# Fitting a nanobody to a NifU-like domain protein

This site posed a mixed chemical problem. The target, a NifU-like domain protein from Pseudonocardiaceae, offered helices rich in leucine, methionine, valine and alanine, with aspartates nearby. A binder had to cover nonpolar surface while accommodating charges that are costly to bury without a partner.

Target sequence: MTIDHTALEGLRAGLEADDYSMEVTEAGDRLEIRISAGPDACADCLVPKDMMRSVLHSALGVPEEQIDINYPDETLEPGGR

Starting nanobody: QVQLVESGGGPVEAGGSLRLSCAASGRTDGILLMAWFRQAPGKEREFLSVLNWDSGSTSIADSVKGRFTMSRDPAKITVYLQMNGLKPEDTAVYYCAARTFYRDPDSGEYVYRTDWGQGTQVTVSS

This is the structural model for those sequences.
Amino acid sequence: MTIDHTALEGLRAGLEADDYSMEVTEAGDRLEIRISAGPDACADCLVPKDMMRSVLHSALGVPEEQIDINYPDETLEPGGR
Amino acid sequence: QVQLVESGGGPVEAGGSLRLSCAASGRTDGILLMAWFRQAPGKEREFLSVLNWDSGSTSIADSVKGRFTMSRDPAKITVYLQMNGLKPEDTAVYYCAARTFYRDPDSGEYVYRTDWGQGTQVTVSS
């Protein structure tokens, strides 16, 4: 897939302002997003995943069903959905 | 950036209802999400509800599900929080937030930011 990396960096910078980091992996037609919380991360500033998929869709044009999101309090499974 | 003004707070008796409003102005063309939070004295800020601006769909926190609902008026660029069955535990300052994404025409860089209102006090008496 082709995504606008300038838009992606804007999203990353905005999350970093709330002390969240974002790791992006492109796997075929899927986009895997891993969000990690820093020590000063704003509690409850992460929206529900379906809303985050909508933000990513609006910003990057990737269909929501092709976006996988991992939030900080979830069990990490490499390559998992 | 977006300026947000909450209104509609105030005193209310337990079991009563209030409708909060949040009017957005400024750089509103980039709004993706609008949300309600609250913060009670001595507690962390609590997420209540979020609305997708394009679709109008909402998600609401389990703690208030069935009592609180969120809605919008796109012509006024305003969101609402309808609060029913209010309890003393709902006493808090209620905040509106907007999540925006836009390209700054001067720098060419994208901006992804959250702007917050000043809050409106809700006080529920027994």
């Amino acid at each position: 897939m082709t995504i606008d990396h300038t838009a992606l960096e804007g999203l990353r910078a905005g999350l970093e302002a709330d002390d969240y980091s974002m790791e992006v992996t492109e796997a075929g037609d899927r986009l895997e997003i891993r969000i990690s919380a820093g020590p000063d991360a704003c509690a409850d500033c992460l929206v529900p995943k379906d809303m985050m998929r909508s933000v990513l869709h609006s910003a990057l044009g990737v269909p929501e069903e092709q976006i996988d999101i991992n939030y900080p309090d979830e069990t990490l499974e490499p390559g998992g959905r | 950036q977006v300026q947000l003004v909450e209104s509609g707070g105030g005193p209310v008796e337990a079991g009563g209802s209030l409708r909060l409003s949040c009017a957005a102005s400024g750089r509103t063309d980039g709004i993706l999400l609008m949300a309600w939070f609250r913060q009670a004295p001595g507690k962390e800020r609590e997420f209540l509800s979020v609305l997708n601006w394009d679709s109008g769909s909402t998600s609401i926190a389990d703690s208030v599900k069935g009592r609180f609902t969120m809605s919008r008026d796109p012509a006024k660029i305003t969101v609402y929080l309808q609060m029913n069955g209010l309890k003393p535990e709902d006493t808090a300052v209620y905040y509106c937030a907007a999540r925006t994404f836009y390209r700054d025409p001067d720098s060419g860089e994208y901006v992804y930011r959250t702007d917050w209102g000043q809050g409106t006090q809700v006080t529920v008496s027994s």

All structures and binding outcomes here were computed, and none was measured experimentally. Residues are numbered sequentially along each chain, without an antibody numbering scheme.

Initially, the binder's CDR1 and CDR2 loops lay around target M51, its framework met target D44, and CDR3 reached along the target from D4 to D18. Each step mutated the parent, meaning the best design so far, and only improvements were carried forward.

## 1. Y110→P

Binder Y110, in CDR3, hydrogen-bonded to target D4 and rested against T6 and A7. Were Y110→P adopted, the target was predicted to be held far more weakly. No reliable binding arrangement emerged. Proline removed the aromatic ring and constrained the backbone, and either change could have been responsible.

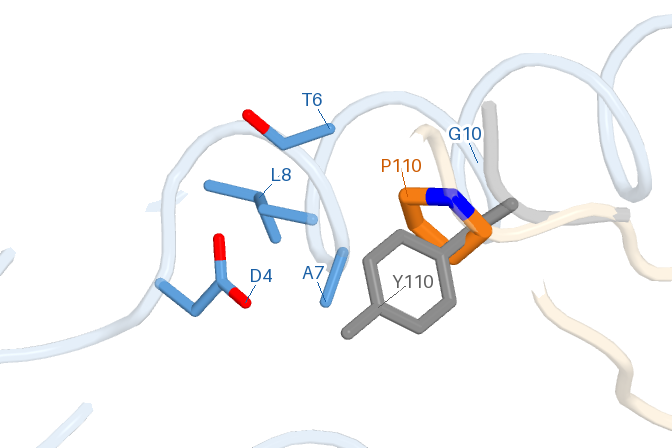
Y110→P overlaid on the parent's pose, with the old side chain gray, the new one orange, and target residues including D4, T6 and A7 blue. Here and below, any dashes link polar atoms that lie close in one sampled model; the description keeps to bonds found in a majority of the models.

## 2. Y112→L

Binder Y112, also in CDR3, covered target L11, G14, L15 and V55. In the presence of Y112→L, predicted binding appeared diminished. Leucine kept L11 and G14 but lost L15 and V55, suggesting that it was too small to span this nonpolar patch.

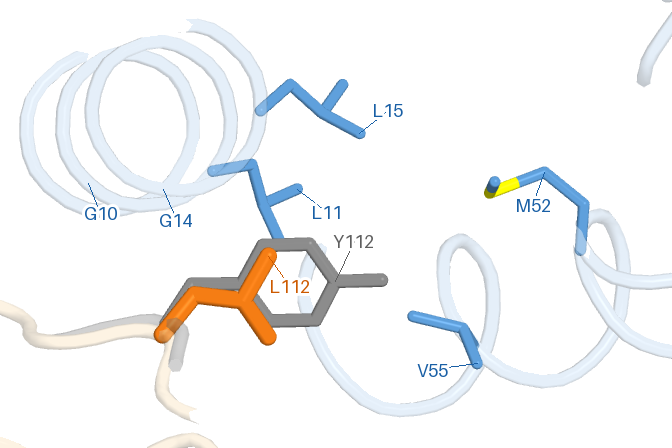
Y112→L beside target L11, G14, L15 and V55.

## 3. R99→K and Y112→I

Binder R99, in CDR3, formed a salt bridge with target D18, while binder Y112 covered the patch around target L11. The computed binding outlook for R99→K with Y112→I was strongly negative. The variant could not be placed with confidence. Lysine preserved the charge and isoleucine the hydrophobicity, so shape may have mattered, but their effects were not separated.

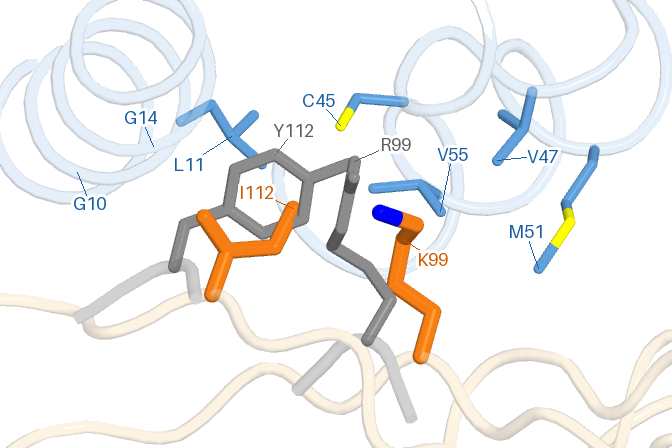
Y112→I and R99→K with target L11, G14, V47 and V55.

## 4. Y110→Q

Consider Y110→Q, which replaced the binder ring lying by target D4, T6 and A7. It hurt predicted binding badly, and the pose was left uncertain. Glutamine can form hydrogen bonds but has no broad, flat face, so polarity alone was apparently insufficient here.

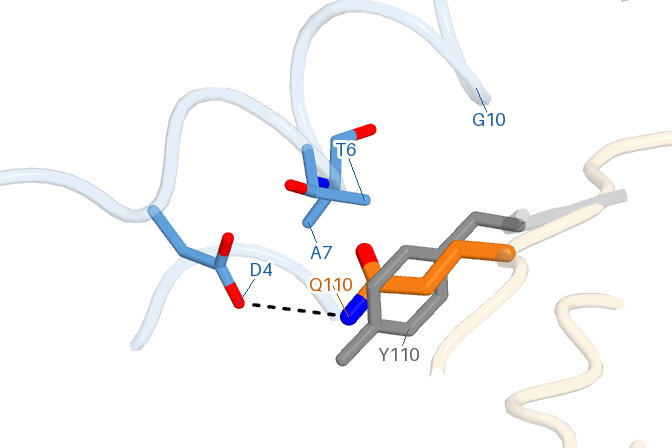
Y110→Q near target D4, T6 and A7.

## 5. Y112→W

Y112→W enlarged the binder ring that spanned target L11, G14, L15 and V55. Placed in the parent, it seemed unfavorable to modelled binding, and no dependable contacts could be assigned. A glycine such as target G14 leaves a shallow hollow on a helix, which perhaps suited tyrosine better than the bulkier indole.

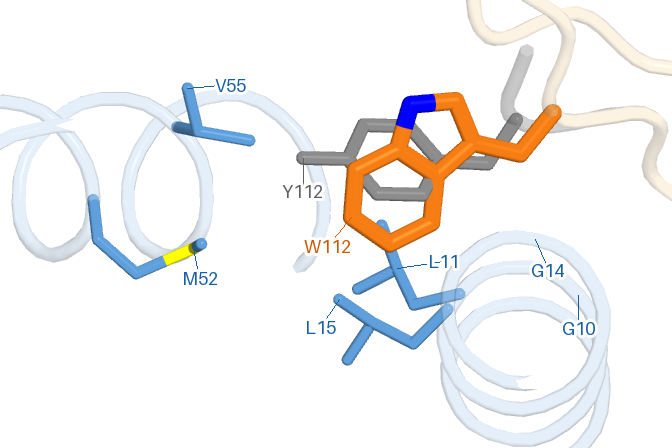
Y112→W with target L11, G14, L15 and V55.

## 6. I31→R and R113→Q

Neither binder I31 in CDR1 nor R113 in CDR3 touched the target consistently. Were I31→R and R113→Q adopted, the expected hold on the target would be much weaker. No convincing pose was found, and the parent's contacts did not explain the loss. Either residue might have supported the shape of its loop.

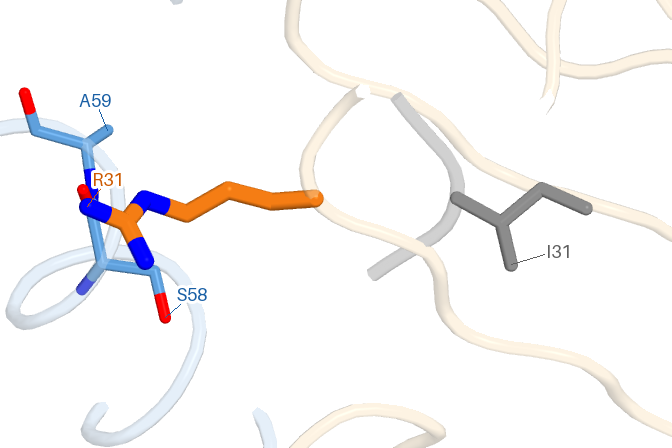
I31→R superimposed on the parent's pose near target S58 and A59.

## 7. N52→T

Binder N52, in CDR2, leaned on target M51 and hydrogen-bonded to S54. With N52→T present, predicted binding appeared enhanced, and this variant became the parent. Threonine only grazed M51 and S54, so direct contacts did not account for the gain. Its branched side chain may have steadied the loop.

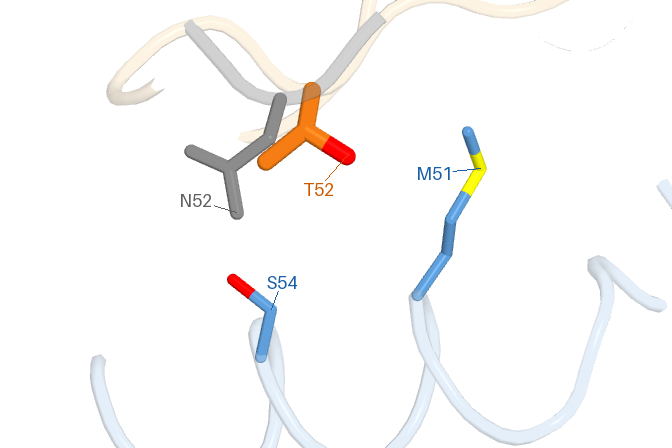
N52→T beside target M51 and S54.

## 8. R99→L

R99→L replaced the binder's salt bridge partner for target D18 with a hydrocarbon side chain. The predicted outlook was very poor, and the complex had no trustworthy pose. A plausible reason was that D18 had been left at the interface without a compensating charge.

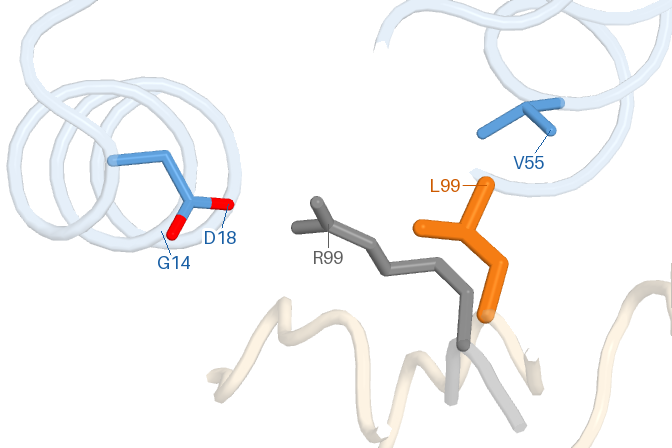
R99→L with target G14, D18 and V55.

## 9. Y112→D

Next came Y112→D, at the binder position covering target L11, G14, L15 and V55. It sharply reduced computed binding and left the binder's placement unresolved. Aspartate is short and strongly hydrated, which probably made it a poor match for these nonpolar neighbors.

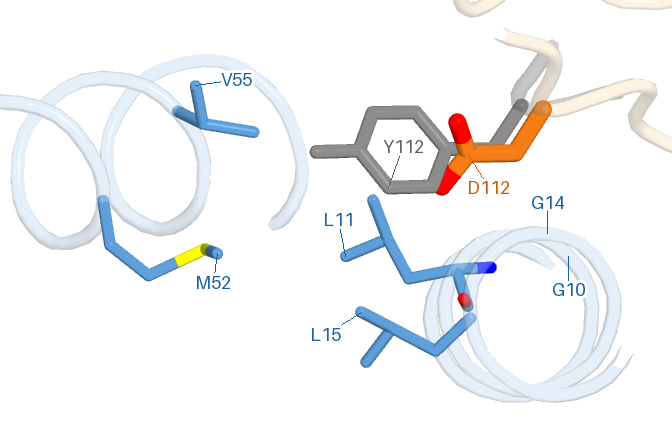
Y112→D near target L11, G14, L15 and V55.

## 10. F101→L

Binder F101, in CDR3, nestled against target A7, L11 and A59. In the parent, F101→L seemed highly unfavorable to predicted binding. No reliable complex was obtained. Alanines project very little from a helix, so the phenyl ring's reach and breadth may have been needed to fill the space between them.

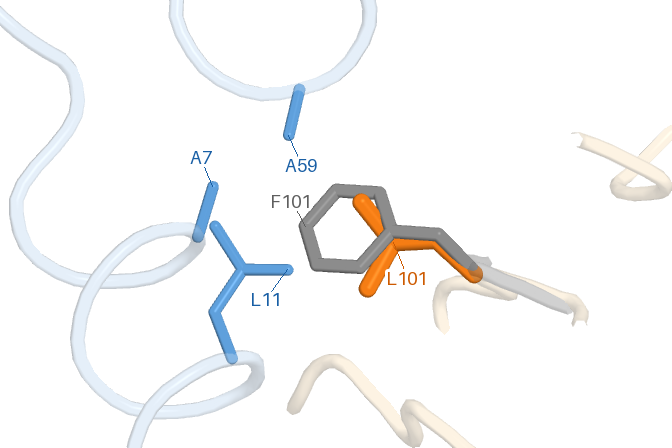
F101→L among target A7, L11 and A59.

## 11. L32→W and Y112→E

Binder L32, in CDR1, touched target V55, as did binder Y112 from its place over the L11 patch. Were L32→W and Y112→E adopted, the target was expected to be held far less tightly. The new contacts were uncertain. Glutamate probably shared aspartate's difficulty on this surface, although the bulky tryptophan could also have contributed.

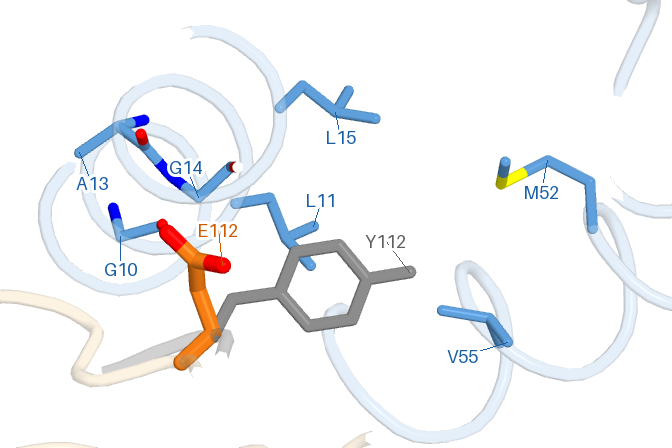
Y112→E overlaid on the parent's pose, with target L11, G14, L15 and V55.

## 12. T114→R

Binder T114, in CDR3, had no lasting contact with the target. In the presence of T114→R, modelled binding appeared greatly enhanced, and the mutation was carried forward.

Arginine formed a salt bridge with target D18 and lay against C45, while binder L32 regained contact with target S58. The long, positive side chain likely reached an acid that threonine could neither touch nor neutralize.

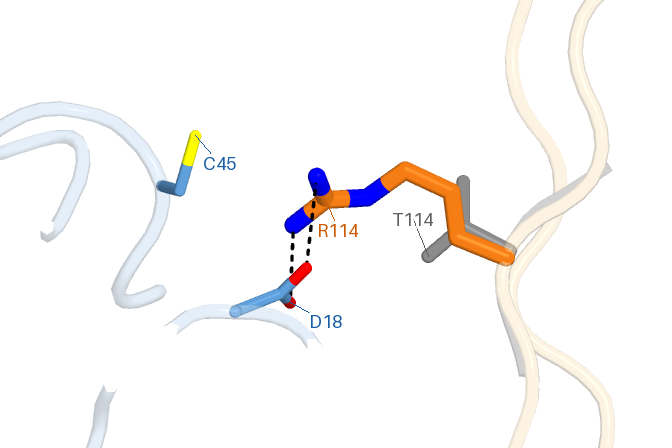
T114→R with target D18 and C45.

## 13. R114→N

R114→N altered the binder residue that now engaged target D18 and C45. Its computed binding outlook was sharply negative. Asparagine made no persistent target contact, although binder F47 gained one with target P48. Like threonine, asparagine is short and neutral, supporting the inference that reach and charge mattered here.

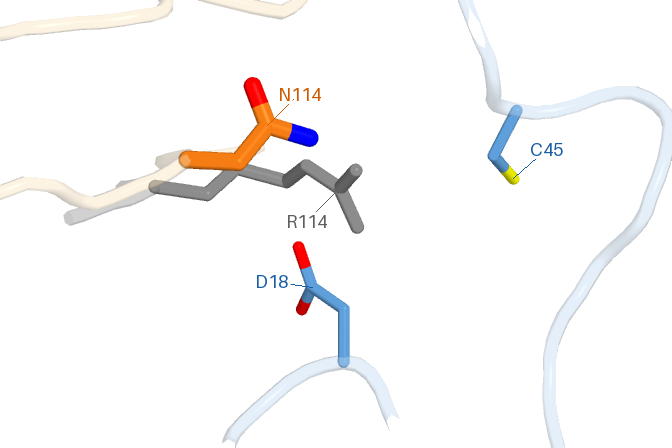
R114→N with target D18 and C45.

## 14. R99→Y and Y110→F

Now take R99→Y with Y110→F. Binder R99 paired with target D18, and binder Y110 contacted target D4, T6 and A7. Together the mutations helped predicted binding, and both entered the parent.

Binder Y99 settled against target V47, while F110 kept target T6 and A7 without the hydrogen bond to D4. Binder L33 gained contact with target M51, framework R45 met target C45, and framework F47 added a hydrogen bond between its backbone and that of target D44. Binder R114 left C45 but still paired with D18, which may have freed position 99 to lose its charge, unlike in step 8. Neither mutation could be credited alone.

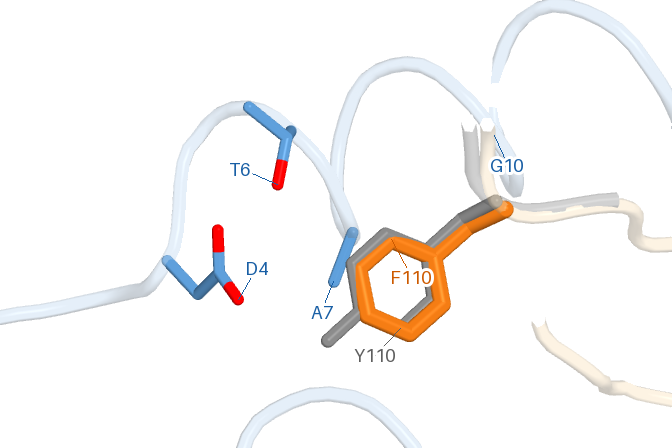
Y110→F near target D4, T6 and A7.

## 15. Y99→R and F101→L

Binder Y99 rested on target V47, and binder F101 on target A7, L11 and A59. Placed in the parent, Y99→R with F101→L seemed very unfavorable to computed binding.

Arginine recovered the salt bridge to target D18, but leucine retained only A59. Binder L32, L33 and R45 also lost target S58, M51 and C45, respectively. Step 10 made F101→L the likelier cause, though the reversion could have shared the blame.

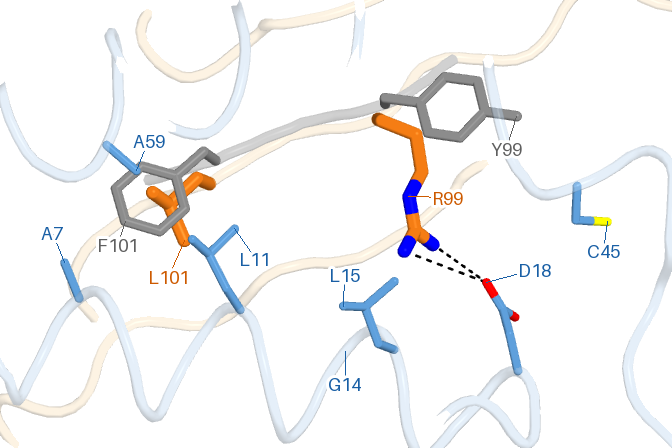
F101→L and Y99→R with target A7, L11, D18 and A59.

## 16. S59→P

Binder S59, in CDR2, lightly brushed target P48 and M51. Were S59→P adopted, the predicted hold on the target would weaken. Proline sat against M51, but binder F47 lost a backbone hydrogen bond to target D44, and binder R114 lost its packing against target D18. The rigid ring may have bought local contact at the expense of the wider fit.

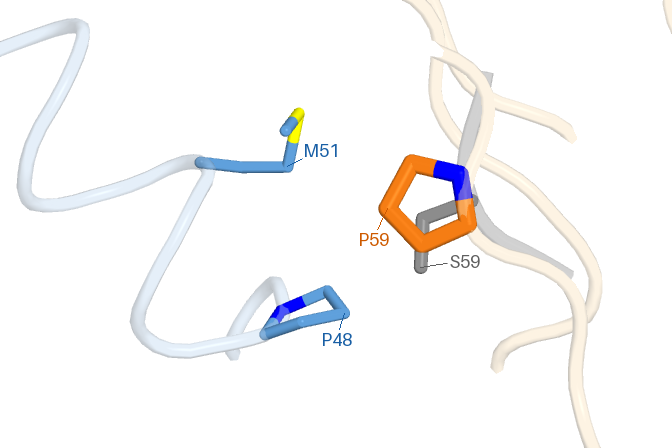
S59→P beside target P48 and M51.

## 17. F110→W

Binder F110 lay across target T6 and A7. With F110→W present, predicted binding appeared essentially unaffected, so the parent kept phenylalanine. Tryptophan touched the same residues, suggesting that an aromatic face sufficed and extra area added little.

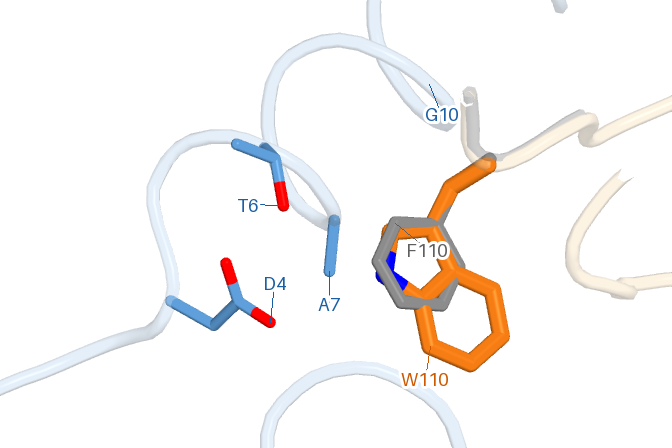
F110→W near target D4, T6 and A7.

## 18. L33→M

Binder L33, in CDR1, fitted against target V47, M51 and V55. The modelled binding outlook for L33→M was strongly negative.

The pose shifted, and methionine contacted target V47, P48 and M51. Binder L32 traded target V55 and S58 for M51, and binder R45 lost target C45, while binder F101 and F110 picked up target V55 and A59, respectively. Branched leucine may have fixed an alignment that flexible methionine could not maintain.

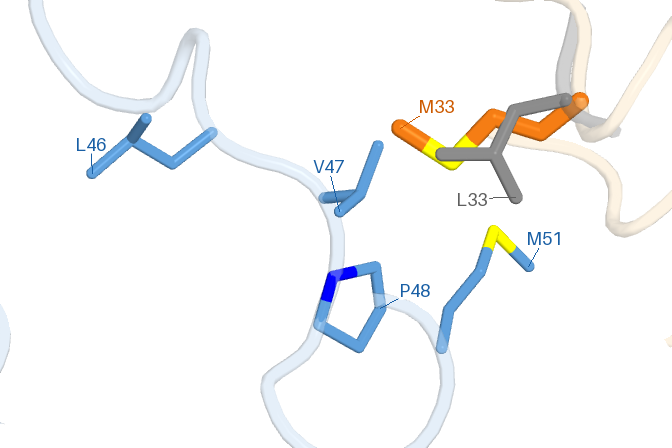
L33→M with the parent laid onto the new pose, beside target V47, P48 and M51.

## What this target wants from a binder

The best design came from step 14. It carried N52→T, R99→Y, Y110→F and T114→R, and was predicted to bind far better than the starting nanobody.

Final sequence: QVQLVESGGGPVEAGGSLRLSCAASGRTDGILLMAWFRQAPGKEREFLSVLTWDSGSTSIADSVKGRFTMSRDPAKITVYLQMNGLKPEDTAVYYCAAYTFYRDPDSGEFVYRRDWGQGTQVTVSS

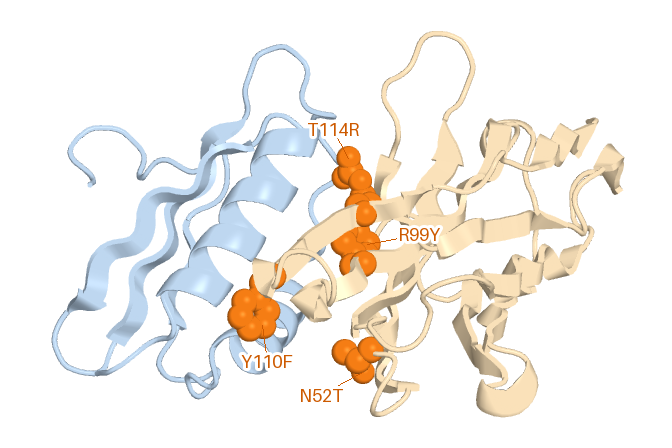
The final complex, with the target pale blue, the binder pale orange, and side chains that differ from the start as orange spheres.

The predictions favored aromatic CDR3 side chains on the target's helices: phenylalanine at binder position 101 against A7, L11 and A59, and tyrosine at 112 over L11, G14, L15 and V55. Position 110 was more tolerant, accepting tyrosine, phenylalanine or tryptophan against target T6 and A7.

They also favored a long, positive partner for target D18, best supplied by binder R114. With that present, tyrosine at 99 could lie on target V47. Binder L32, L33 and V50 covered the surface around target M51 and V55, with threonine preferred to asparagine at 52. Framework F37, R45 and W116 gathered around target C45, and F47 hydrogen-bonded to target D44.

The predictions argued against non-aromatic replacements at binder positions 101, 110 and 112, a larger ring or an acid at 112, methionine at 33, proline at 59, and leaving target D18 without a positive partner.